Substitutions in a minibinder against an NHL repeat-containing protein

Our target was the NHL repeat-containing protein from Rotaria sordida.

Target sequence: MILNTKNNDLYVLDSGNNRILKYSIHNSSEATVIVDNLNSPTAFVMDNNINENLYIVVYNAVSNIYQIVLSSRNSPTAKNRVIKNGTNTKSFGIQLDFELNIYISEWENHRVVKWLAPKYEKYMIVAGNGSSGSEQNQLNYPQGIYVDNNGSLFIADTKNNRIQKWLQNSTIGITVATSIQIPVYMNQSHQME

Starting binder sequence: MKTLKERALENLELMQKLQKAYKKSQKKAKKLKKKGKIKELEKVMTEDDYIAARLMIAVYFQN

This is the structural model for those sequences.
Amino acid sequence: MILNTKNNDLYVLDSGNNRILKYSIHNSSEATVIVDNLNSPTAFVMDNNINENLYIVVYNAVSNIYQIVLSSRNSPTAKNRVIKNGTNTKSFGIQLDFELNIYISEWENHRVVKWLAPKYEKYMIVAGNGSSGSEQNQLNYPQGIYVDNNGSLFIADTKNNRIQKWLQNSTIGITVATSIQIPVYMNQSHQME
Amino acid sequence: MKTLKERALENLELMQKLQKAYKKSQKKAKKLKKKGKIKELEKVMTEDDYIAARLMIAVYFQN
């Protein structure tokens, strides 16, 4: 869920219907479908610039990869375009930094990767060593992620029931919360956990 | 039973409160760092991390 502070529009992922809804604060009675016909969308993020582009992570069950879809808001015919084929995993977390690098939590790969703008041809592993576990350098089915203005990464390390903070270029994380109830993403149509 | 819209509006209210608290806390941290008040700065930085964790949950918790 994302608030665009420039126009006070609220963007919500309606994952069960493969779409993104917009609620206007000025007219709260009806939602507008702004993106539809997505293929199993699990998370999205908006760039904070004038373009209001949506970056949406979806799952291709035939190839067993996540994909990153760009939905451009400047086009009158706003088209969904796959800008990246991911790795062999599901993903439930996506974030942007100010350079438009794309952070993806790789659920089954127990890591977070950073796809480098503008071409997204290369990625860096920015958290997790790829081995599932509870060590400081490990993650266990990570889901939600957040990137702060300093490049620090916050990770819902879901099956370890903790939130970790990873400083930029760190090889380990620090547990910053264990008393917060960490939601498990549930797509009832796909039974993803 | 709450609707998707009702849950979204409640979560929006929480996000706005957390964003405001985060900005205020960052301003406080900047002042404390300039004054060299290390113990107070460490406490504020711990609070910032907790607010950031709650912001992340608010972004992904709605479903």

All structures and binding changes here were predicted by a computational model, not measured.

We began with M15Y+M56V, a variant expected to bind more strongly than the starting design. In the binder's second helix, M56 had spread across the target's G144 to Y146, F154 to A156, and I163. Valine kept G144, I145, F154 and A156, so a compact hydrophobic group may have been enough for these strands. In the first helix, Y15 only grazed the target's M1, much as methionine had. We couldn't divide the credit, and both substitutions entered the current lead.

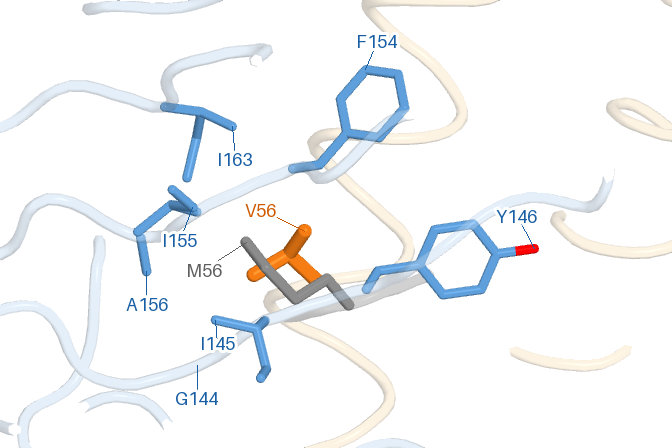
M56V beside target G144, I145, F154 and A156, with the old side chain gray, the new one orange and target residues blue. The close-ups each come from a single predicted structure, whose polar contacts are dashed; the discussion ignores those that don't recur across predictions.

The next change, Y22H+N63H, was predicted to hurt binding. In the first helix, Y22 had rested against the target's D148 and hydrogen-bonded to it, whereas histidine bonded to the target's Y146. At the binder's tip, position 63 traded a faint contact with target D14 for faint ones with L13 and S15. Leaving D148 was a plausible cost, though either substitution could have been responsible. Neither was kept.

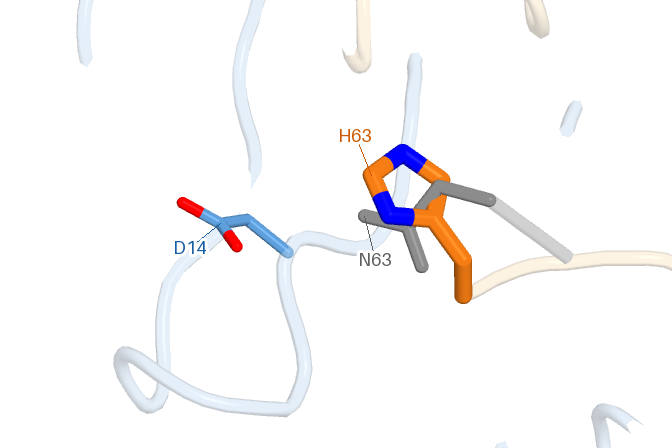
N63H beside target D14.

With F61Y, in the binder's tail, the modelled association deteriorated sharply. Neither ring held a steady contact with the target, so local contacts didn't explain why one added hydroxyl mattered. Farther away, the binder's K5, L9 and N11 lost touch with the target's S29, I25 and M1, respectively, hinting at an indirect effect. F61 stayed.

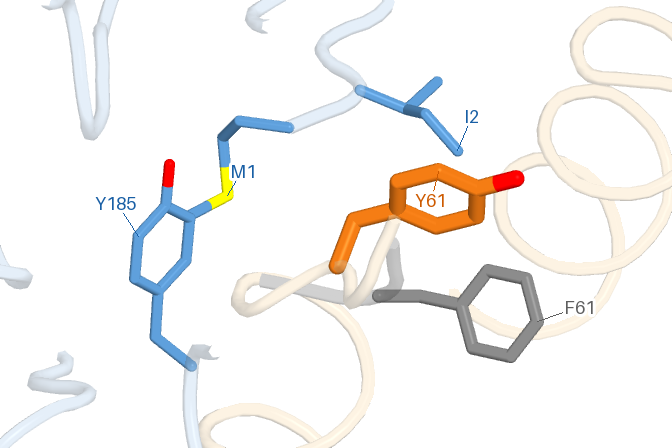
F61Y with target M1, I2 and Y185.

The computed verdict on Y60N was improved binding. At the end of the second helix, tyrosine had lain against the target's A43, G93, G144, I145 and Y185, hydrogen-bonding to the backbone of I94 and I145. Asparagine kept just the G144 contact and the I145 bond, while the binder's V59 gained contact with target Y146. Perhaps the small amide supplied the useful bond and let the helix settle. This became the current lead.

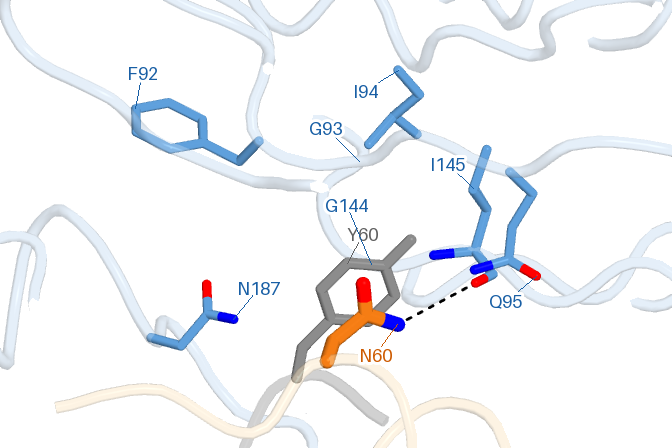
Y60N among target G93, I94, G144 and I145.

Then came I57A, and predicted affinity fell far below the current lead's. From the second helix, isoleucine had only brushed the target's I163, I182, P183 and Y185; alanine made no lasting contact. The binder's V56 also lost target I145, Y50 lost A177, and L12 lost I25. I57 was retained, its bulk apparently helping to seat other residues.

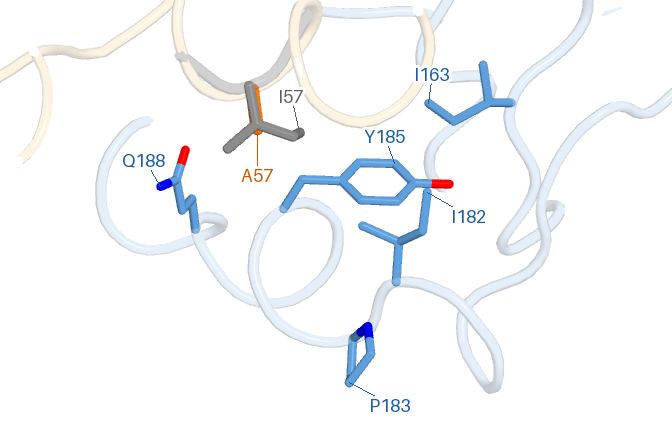
I57A facing target I163, I182, P183 and Y185.

For L9F, in the first helix, expected binding was on par with the current lead's. Leucine had touched the target's I25, and the larger ring reached its L10 and Y23 as well. But the binder's L12 lost its own hold on I25, so the packing may simply have been redistributed. The substitution wasn't carried forward.

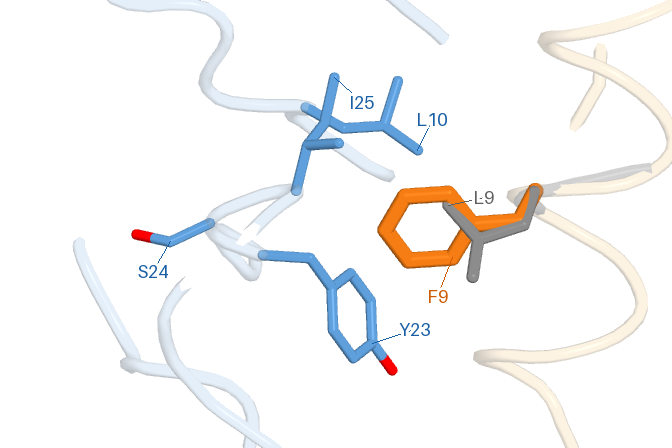
L9F with target L10, Y23 and I25.

The N11M change, also in the first helix, hurt predicted binding badly. Asparagine had sat against the target's M1, while methionine went to its L3. The binder's Y50 lost target A177, and in the tail, Q62 lost a hydrogen bond to target S15 and N63 its packing against D14. A longer, oilier side chain here seemed to disturb distant parts of the interface, and N11 remained.

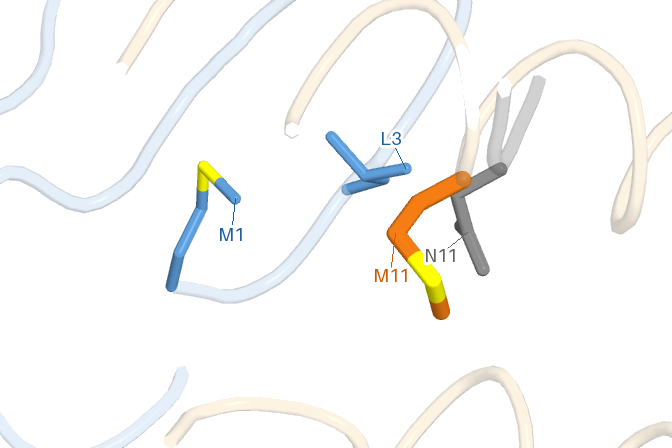
N11M beside target M1 and L3.

With N11Y+Y15A, the computed association also deteriorated greatly. Both original residues had leaned on the target's M1. Now Y11 hydrogen-bonded to the backbone of target Q188, A15 had no stable partner, and the binder's V59 lost its backbone bond to M1. The pair was dropped. We couldn't separate its effects, but both replacements for N11 had left M1, suggesting that this contact mattered.

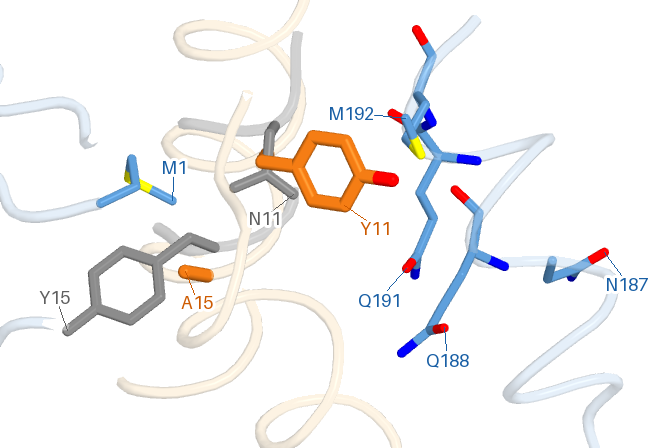
N11Y+Y15A with target M1, N187 and Q188.

For A52I+V59I, both in the second helix, the model's verdict was much reduced binding. I52 met the same target residues as alanine, Y146 and F154. I59 gave up valine's backbone bond to target M1 and its contact with Y146, and merely skimmed I145. The binder shifted, and its Y22 parted from target D148. Extra bulk at one or both sites may have displaced the helix, and neither substitution was kept.

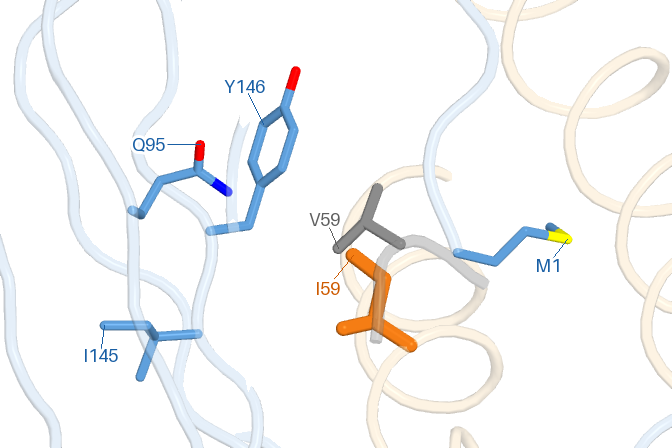
V59I with target M1, Q95, I145 and Y146.

Next was L9F+I57A, with predicted affinity far below the current lead's. F9 lay against the target's Y23 and I25, while A57 made only glancing contact with its I182, Y185 and Q188. As with I57A alone, the binder's Y50 and V56 lost target A177 and I145. The single substitutions pointed to alanine as the likely cause, and the current lead stood.

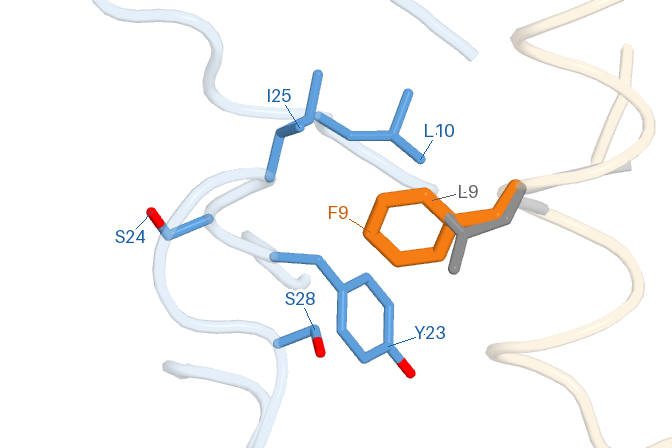
L9F, from L9F+I57A, near target L10, Y23 and I25.

We'd have expected weaker binding from the K5E+Q26R variant, going by the model. In the first helix, K5 had touched the target's Y23 and S29 and hydrogen-bonded to the S28 backbone. Glutamate, whose charged side chain cannot donate such a bond, kept only Y23. Along the same helix, arginine replaced Q26's hydrogen bond to target N150 with a marginal contact. Either loss could have mattered, and both substitutions were discarded.

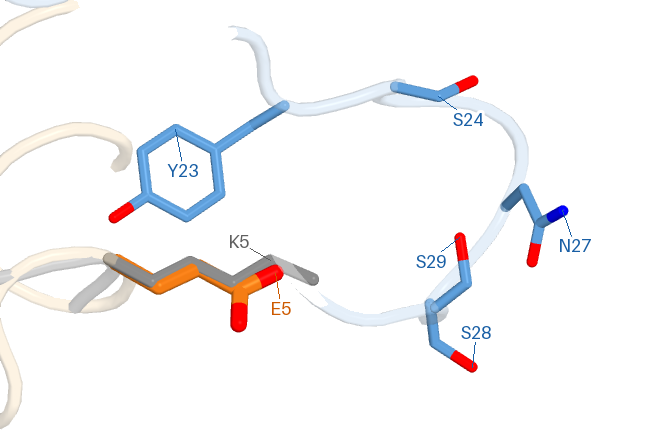
K5E beside target Y23, S28 and S29.

The L55Q+N63P change was roughly neutral for predicted binding. In the second helix, glutamine met the target's Y146 as leucine had. The binder's N63 had hydrogen-bonded with target L13, D14 and S15; proline, which lacks both a backbone NH and a polar side chain, rested on M1 instead. Because the binder adopted a different pose, this didn't show that those bonds were dispensable in the old one. The current lead was unchanged.

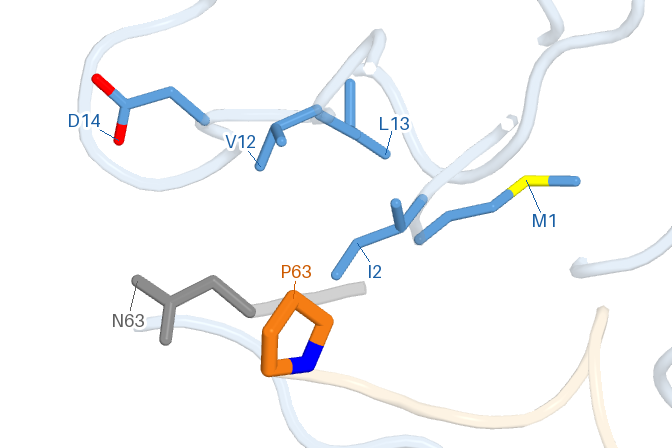
N63P with target M1, L13 and D14.

With Y22R+Q62R, the modelled association improved. R22 stayed against the target's D148 and turned tyrosine's hydrogen bond into a salt bridge, a natural pairing with a carboxylate. In the tail, R62 kept glutamine's contact with target L13 and its bond to the T42 backbone, adding packing against T42 but losing the bond to S15. The binder's N63 gained a backbone-to-backbone bond with that serine. Both substitutions joined the current lead.

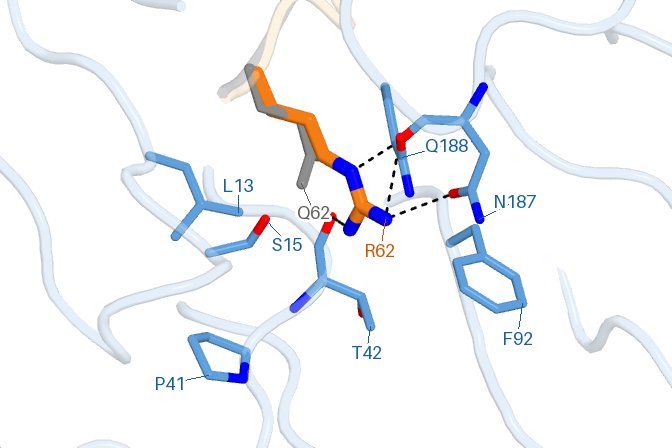
Q62R among target L13, S15 and T42.

The computed verdict on the reversal, R62Q, was essentially unchanged binding. Glutamine regained the hydrogen bond to target S15 and gave up the packing on T42, while the L13 contact and T42 backbone bond persisted. This suggested that Y22R had supplied most of the preceding gain. The current lead kept R62.

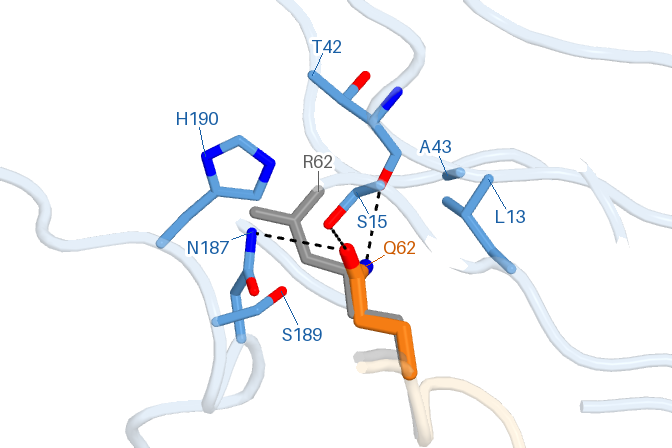
R62Q among target L13, S15 and T42.

Then came I57V+A58L in the second helix, and predicted affinity decreased. Position 57 exchanged light contacts with the target's I163 and P183 for one with I182, while leucine, like alanine, hardly reached target M1. That methionine gained the binder's Y15 as a partner but lost L12. A cost from shrinking I57 would have matched the earlier trials, though A58L could have contributed. Neither was adopted.

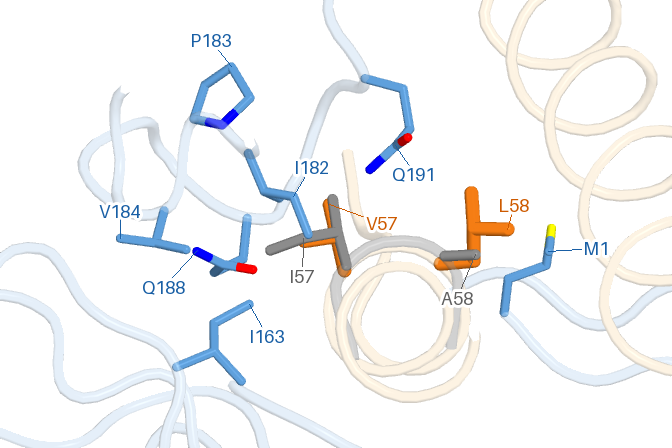
I57V+A58L with target M1, I163, I182 and P183.

The best design overall therefore carried M15Y+Y22R+M56V+Y60N+Q62R. It was predicted to bind far better than the start, with a confidently modelled interface.

Final binder sequence: MKTLKERALENLELYQKLQKARKKSQKKAKKLKKKGKIKELEKVMTEDDYIAARLVIAVNFRN

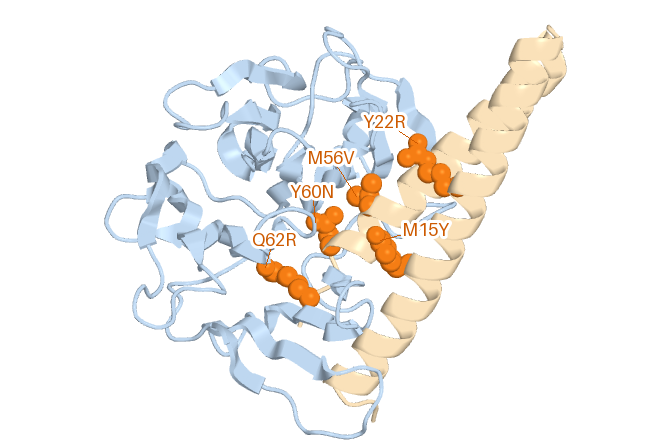
The whole final complex, with the target pale blue, the binder pale orange and side chains that differ from the start as orange spheres.

So what did this target want? Against its strands around G144, I145 and F154, the predictions favored compact binder residues: hydrophobic A52, V56 and V59, and a small amide, N60, bonding to the target's backbone. Of those, only N60 was introduced alone. They also favored a positive charge at binder position 22, opposite target D148. In the final model, the binder's K5 bonded to the target loop at N27 and S29, L12 covered a hydrophobic patch, D49 paired with target K165, and the tail bonded along target L13 to S15.

The predictions tolerated leucine or phenylalanine at binder position 9, and glutamine or arginine at 62. They favored keeping the small, polar N11 against target M1, the full hydrophobic bulk of I57, and phenylalanine rather than tyrosine at 61, even though those last two positions had shown little direct contact when changed. On the less certain evidence of paired substitutions, they also argued against enlarging 52 and 59 together, or giving up the hydrogen bonds at 5 and 26 together.